# Mutating a nanobody against a DUF1841 family protein

## The starting design

The starting design was a nanobody (VHH) modelled against a DUF1841 family protein from Fodinibius.

Target sequence: MSNVNPNIAIMITSYNPLQPPDPEEWIALDESERIELVLAYHTQSESDIPNVYLHSTIHAVVEYQIAEGEKYPVKETLERLMQEGLDRHEAIHAIGSILIKYLWEVGSETNDAGDFTNDYFEEVSQLTAQKWFDEFG

Starting nanobody: QVKLEESGGGLVQAGGSLRLSCAASGRTSSIGVMGWFRQTPGKERELVAAIITGSGSTHYADSVKGRFTISRDNAKSTVYLQMNSLKPEDTAVYYCAAKSLFGPYRYWGPGTQVTVSS

Here is the predicted structure of the unmutated complex.
């Protein structure tokens, strides 16, 4: 049983995608704080990412879904992708490729957001490294 | 805003080797993955090998594992496909392709023919 104290979760000061953040601390942050942490990493480490804010937003949302554990199929898929040879950062990018596809679809068809959310999680649960290299890459 | 150009194709006898090169130019900082696809007439393009530009992690189709090797140069603007132990079934047009980490393969070269004679 982990120690659940939302005041302690505010101690996160930096982010590295190769080391998972503490799930309770990550969830306790505001969405904008998660995005800012991921943005700081990418501007330090990968200075030429086009639309680095969107990239960081997708990344932060995937990390949030991982932190929620068994609530979503995302953590299980991350673990599978890593067993198949991706590092943690690459696995987050692979899952993010599916997320951004469904976000573009929602932006085009605002009336069906619920259906696209279920399709997103279903596709994530079926994702493999092979599929990512073949299609999303 | 990325241009890919393949070279190194040609005719080779079965059991032989070829090395394909793919030069990337333009706005290459947006490329997350580079790969080689091949296509025979009447069939869909299939992925042969891919390399993640940041980590250098590689991926291969089962049909070429142990025979083909994908690599990048130190400047990371050129990708190679070393093809050994070639079989007539490897005969195809080989295409270099590139994508960002979050998108599909958007950039493609014109292709180079590889013909493996028995």
């Amino acid at each position: 049983m982990s120690n659940v104290n939302p005041n302690i979760a505010i101690m996160i000061t930096s982010y590295n995608p190769l080391q998972p953040p503490d799930p309770e601390e990550w969830i306790a942050l505001d969405e904008s704080e998660r995005i800012e942490l991921v943005l700081a990493y990418h501007t330090q480490s990968e200075s030429d990412i086009p639309n680095v804010y969107l990239h960081s937003t997708i990344h932060a949302v995937v990390e949030y879904q991982i932190a929620e554990g068994e609530k979503y199929p995302v953590k299980e898929t991350l673990e599978r992708l890593m067993q198949e040879g991706l590092d943690r950062h690459e696995a987050i990018h692979a899952i993010g490729s599916i997320l951004i596809k469904y976000l573009w679809e929602v932006g085009s068809e605002t009336n069906d957001a619920g259906d696209f959310t279920n399709d997103y999680f279903e596709e994530v649960s079926q994702l493999t490294a092979q599929k990512w290299f073949d299609e999303f890459g | 805003q990325v241009k890919l150009e393949e070279s190194g194709g040609g005719l080779v006898q079965a059991g032989g080797s070829l090395r394909l090169s793919c030069a990337a130019s333009g706005r290459t900082s947006s490329i997350g993955v580079m790969g080689w696809f091949r296509q025979t007439p009447g069939k869909e393009r299939e992925l042969v090998a891919a390399i993640i530009t940041g980590s250098g992690s590689t991926h291969y189709a089962d049909s070429v594992k142990g025979r083909f090797t994908i690599s990048r140069d130190n400047a990371k603007s050129t990708v190679y496909l070393q093809m050994n132990s070639l079989k007539p079934e490897d005969t195809a047009v080989y295409y270099c392709a590139a994508k960002s980490l979050f998108g599909p393969y958007r950039y493609w070269g014109p292709g180079t023919q590889v013909t493996v004679s028995s």

Every structure and outcome here was predicted by computation, and none was measured. Residues are numbered sequentially along each chain, not by an antibody scheme.

All three binding loops touched the target. In CDR1, S29 and S30 rested on target D48 and P50, and V33 on target W132. In CDR2, S55 and S57 hydrogen-bonded to target E90, while I52 lay against target E90, W132 and F133. In CDR3, F102 nestled among target H55, I58, H93, G96, S97 and I100, and Y105 hydrogen-bonded to the backbone of target F133.

Each round mutated the working design, the best one found so far, and was judged against it.

## Round 1: H59->Y + F102->L + G103->A + P104->Y

Together, H59->Y + F102->L + G103->A + P104->Y were predicted to be strongly deleterious. The variant could not be placed reliably on the target. Binder H59 had touched target Q130 and F133, and G103 and P104 had only grazed the surface. Shrinking the well-surrounded F102 is a plausible cause, but no mutation was tested alone.

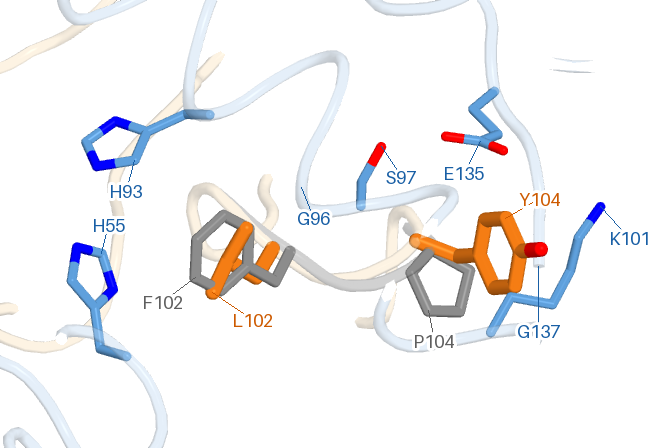
F102->L and P104->Y near target H55, H93 and E135, with old side chains gray, new ones orange and target residues blue. Here and below, any dashes link polar atoms that lie close in one sampled model; some don't hold up in repeat predictions, and the text doesn't count them.

## Round 2: I52->T

I52->T strengthened predicted binding and was carried forward. Threonine kept isoleucine's contacts with target E90, W132 and F133 and added a hydrogen bond to E90. Nearby, binder S55 and S57 gained contacts with target D87 and G85, although binder H59 lost its hydrogen bond to target Q130. A hydroxyl probably suits the neighboring carboxylate better than hydrocarbon does.

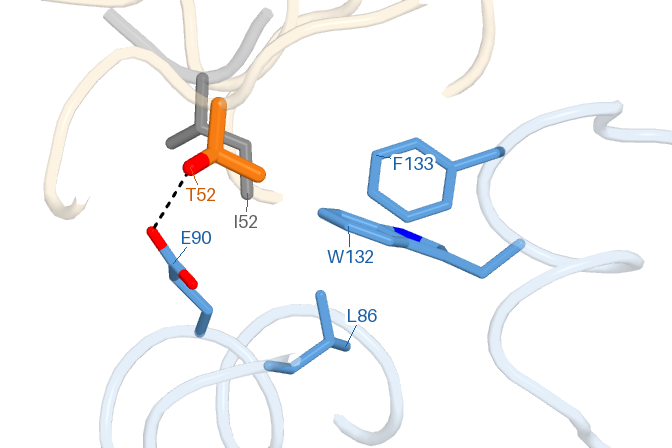
I52->T beside target L86, E90, W132 and F133.

## Round 3: G32->D

G32->D was predicted to be beneficial and joined the working design. Glycine had made no lasting contact, whereas aspartate hydrogen-bonded to target H93 and lay against both H93 and W132. Histidine can donate a hydrogen bond to a carboxylate, which likely contributed.

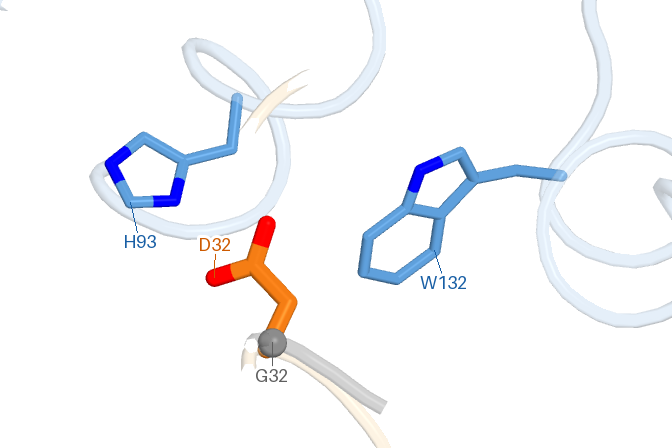
G32->D with target H93 and W132.

## Round 4: A50->M

Predicted binding was weaker with A50->M. Both side chains at this CDR2 position touched only target F133, so the contacts do not explain the loss. Alanine stayed.

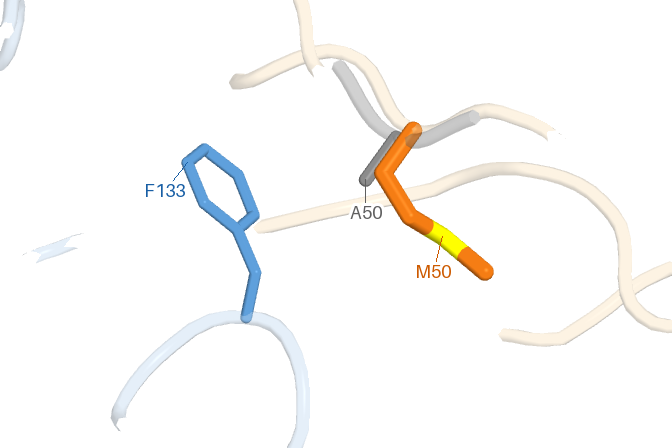
A50->M next to target F133.

## Round 5: D32->G + V33->I + T52->V + K99->R

The combination D32->G + V33->I + T52->V + K99->R was predicted to be deleterious. Glycine and valine gave up the hydrogen bonds to target H93 and E90, while I33 kept the same partners. In CDR3, arginine retained lysine's hydrogen bond to the backbone of target W132 but not its salt bridge to target E135. Any of these polar losses could have mattered.

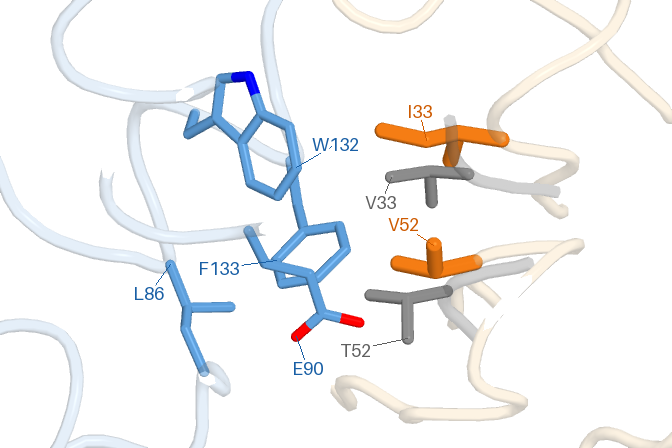
T52->V and V33->I among target L86, E90, W132 and F133.

## Round 6: Y105->W

Y105->W weakened predicted binding and was set aside. Tryptophan preserved the hydrogen bond to target F133 and added a backbone-to-backbone bond with target E135. However, binder D32 and T52 lost their packing against target W132, suggesting that accommodating the larger ring had costs elsewhere.

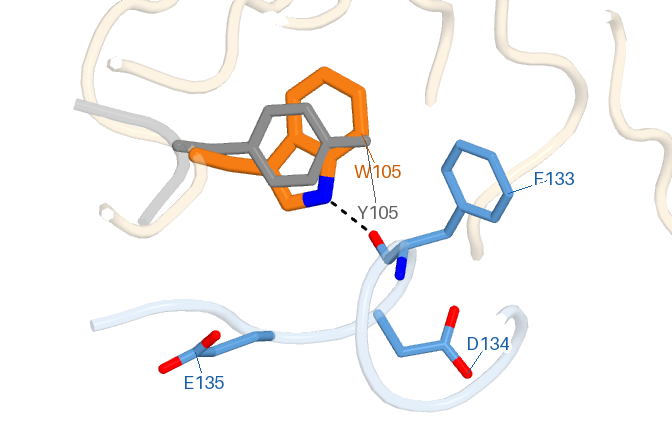
Y105->W alongside target F133, D134 and E135.

## Round 7: S57->D

With S57->D, predicted binding was much weaker. Serine had hydrogen-bonded to the backbone of target G85, and the variant had no dependable binding geometry. Target D87 and E90 lie close by, so repulsion between negative charges is a reasonable inference.

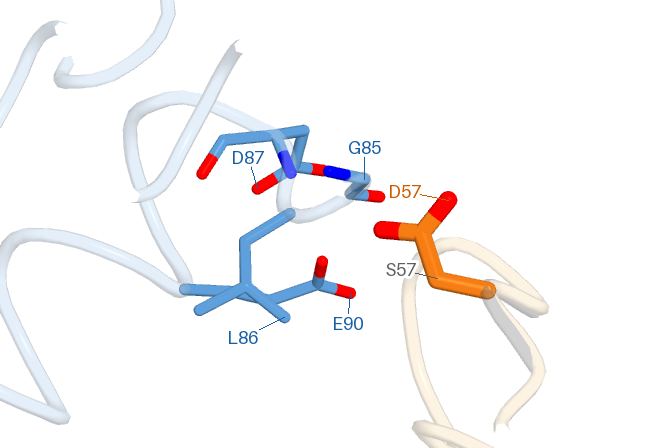
S57->D, laid onto the earlier design's pose, near target G85, D87 and E90.

## Round 8: D32->M

D32->M was predicted to be deleterious. Methionine touched target E90 as well as H93 and W132, but the hydrogen bond to H93 disappeared. Extra packing apparently did not repay that loss.

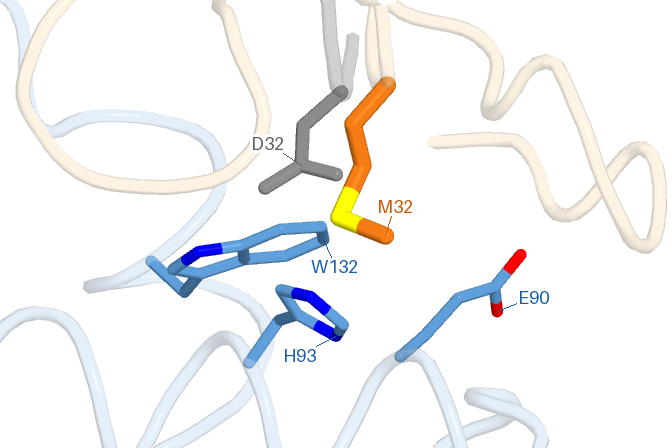
D32->M beside target E90, H93 and W132.

## Round 9: Y105->V

Y105->V made predicted binding far weaker. Tyrosine had hydrogen-bonded to target F133 and leaned on F133 and E135, whereas valine held no persistent contact. It was probably too short to reach, and new contacts between other binder residues and target F136 did not compensate.

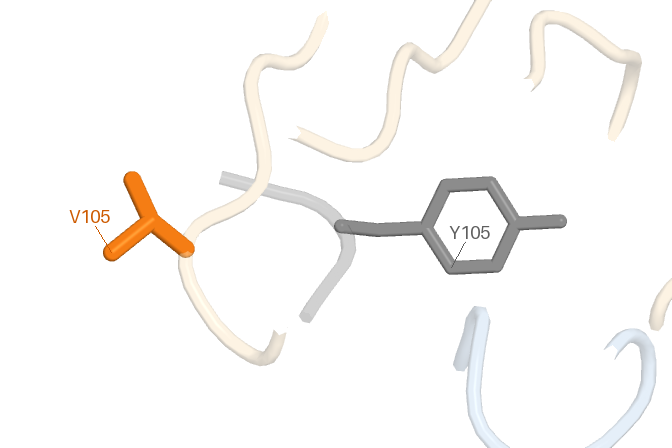
Y105->V, with the old binder laid onto the new pose.

## Round 10: K99->T

The prediction for K99->T was strongly deleterious. Lysine had lain along target W132, hydrogen-bonded to its backbone and formed a salt bridge with target E135. Threonine touched only target G137. Both reach and positive charge seem useful beside this acidic chain end.

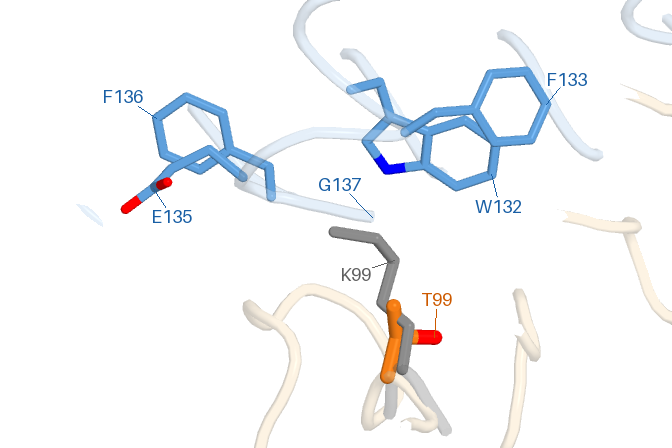
K99->T with target W132, E135 and G137.

## Round 11: D32->L

Predicted binding fell sharply with D32->L. Leucine still touched target H93 and W132 but could not hydrogen-bond through its side chain. Binder S29 also lost its hydrogen bond to target D48, and S30 its contact with target P50, hinting that CDR1 had shifted.

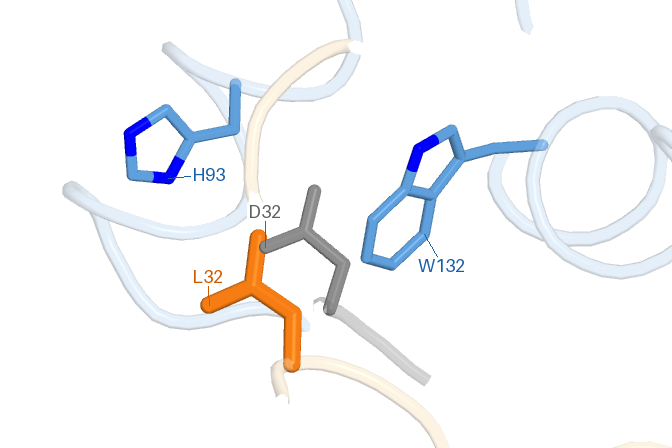
D32->L next to target H93 and W132.

## Round 12: R27->W

R27->W was predicted to be neutral and was not kept. Arginine had merely brushed target P50, and tryptophan found no stable partner, as might be expected of a CDR1 position at the interface's edge.

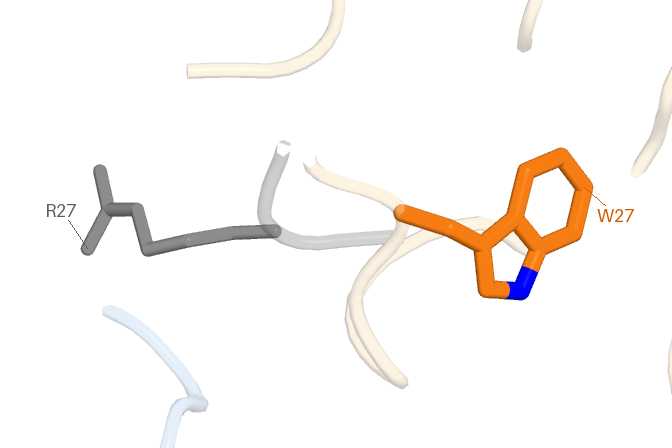
R27->W, with the old binder superimposed on the new pose.

## Round 13: Y105->I

Y105->I was predicted to be highly deleterious. Like valine, isoleucine lost tyrosine's contacts with target F133 and E135. Binder K99 also stopped packing against target W132. Position 105 appears to need more than hydrophobicity, probably a long aromatic side chain that can donate a hydrogen bond.

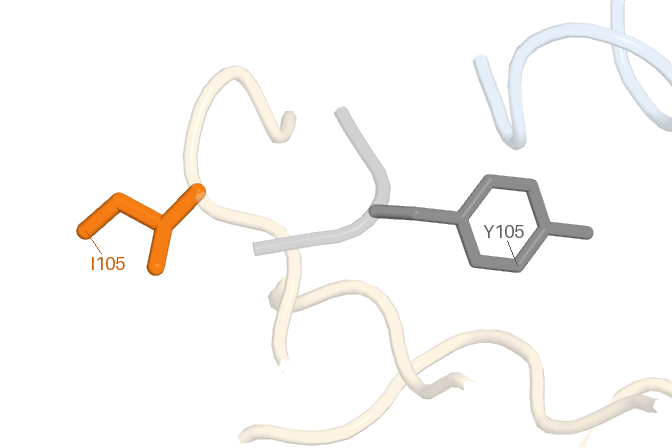
Y105->I, with the old binder overlaid on the new pose.

## Round 14: S57->N + S100->G + L101->Y + Y105->W

Predicted binding was stronger with S57->N + S100->G + L101->Y + Y105->W, and all four entered the working design. Asparagine kept the backbone hydrogen bond to target G85 and added a bond to target E90, while binder S55 and H59 gained hydrogen bonds to target D87 and E90.

In CDR3, position 100 still had no steady contact. Y101 kept target H55 and exchanged target I49 for H93, and W105 engaged target F133, E135 and F136. Because Y105->W alone had weakened predicted binding, either its effect depended on context or the other mutations outweighed it. No single mutation can take the credit.

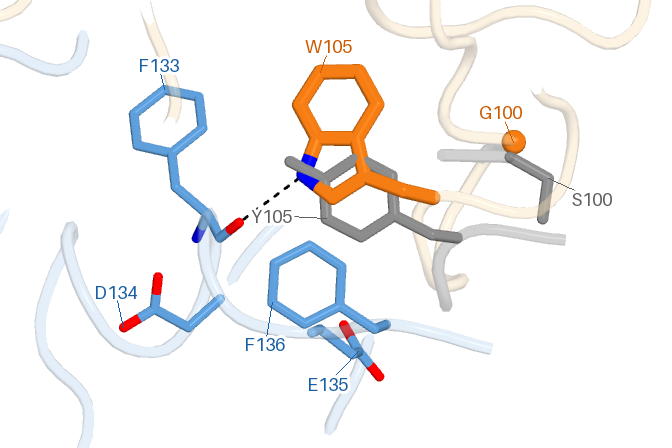
Y105->W and S100->G with target F133, D134, E135 and F136.

## Round 15: N57->I

N57->I greatly weakened predicted binding. Isoleucine touched target G85 but lost the hydrogen bonds to G85 and E90, and binder H59 let go of target L86 and E90. Taken with round 7, this suggests that the position needs a polar but uncharged side chain.

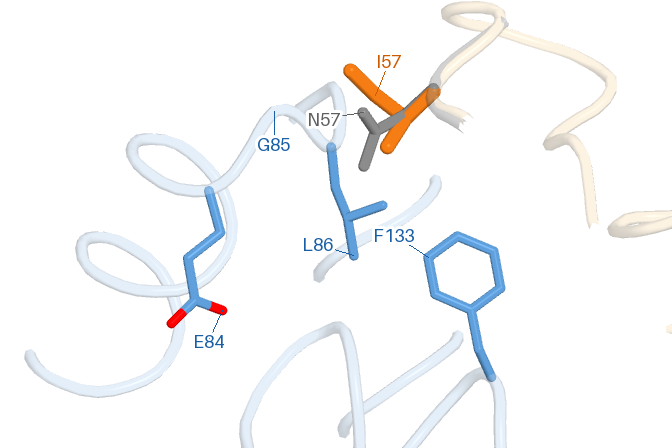
N57->I near target E84, G85, L86 and F133, with the old binder laid onto the new pose.

## Round 16: D32->E

D32->E was predicted to be strongly deleterious. Glutamate kept the hydrogen bond to target H93 and added contact with target W132, yet binder S55 and H59 lost their bonds to target D87 and E90. One extra methylene may have displaced the binder enough to disturb CDR2.

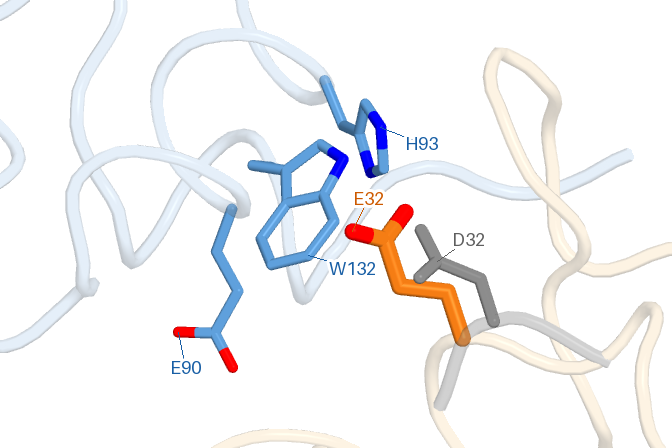
D32->E among target E90, H93 and W132.

## The final design

The best design came from round 14 and carried G32->D + I52->T + S57->N + S100->G + L101->Y + Y105->W. Its predicted binding was far stronger than the starting design's, and its interface was modelled with confidence.

Final nanobody: QVKLEESGGGLVQAGGSLRLSCAASGRTSSIDVMGWFRQTPGKERELVAAITTGSGNTHYADSVKGRFTISRDNAKSTVYLQMNSLKPEDTAVYYCAAKGYFGPWRYWGPGTQVTVSS

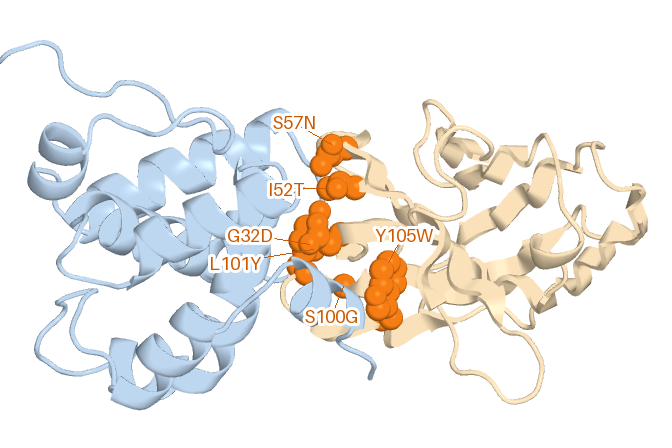
The whole final complex, with the target pale blue, the binder pale orange and side chains that differ from the start as orange spheres.

## What this target wants from a binder

Facing target G85, D87 and E90, the predictions favored uncharged hydrogen-bonding side chains, supplied by binder T52, S55, N57 and H59. Against target H93, they favored aspartate at binder position 32 over glycine, methionine, leucine and even glutamate.

Along the target's end, from W132 to G137, they favored lysine at binder position 99 and an aromatic hydrogen-bond donor at 105: tyrosine, or tryptophan alongside the other round 14 mutations. Framework F37 and W108 added packing against target F136. Binder F102 sat among the target's helices in both the starting and final models, so its ring looks worth keeping, although it was never mutated alone.

The predictions argued against aspartate or isoleucine at binder position 57, branched aliphatic residues at 105, a short side chain at 99 and methionine at 50.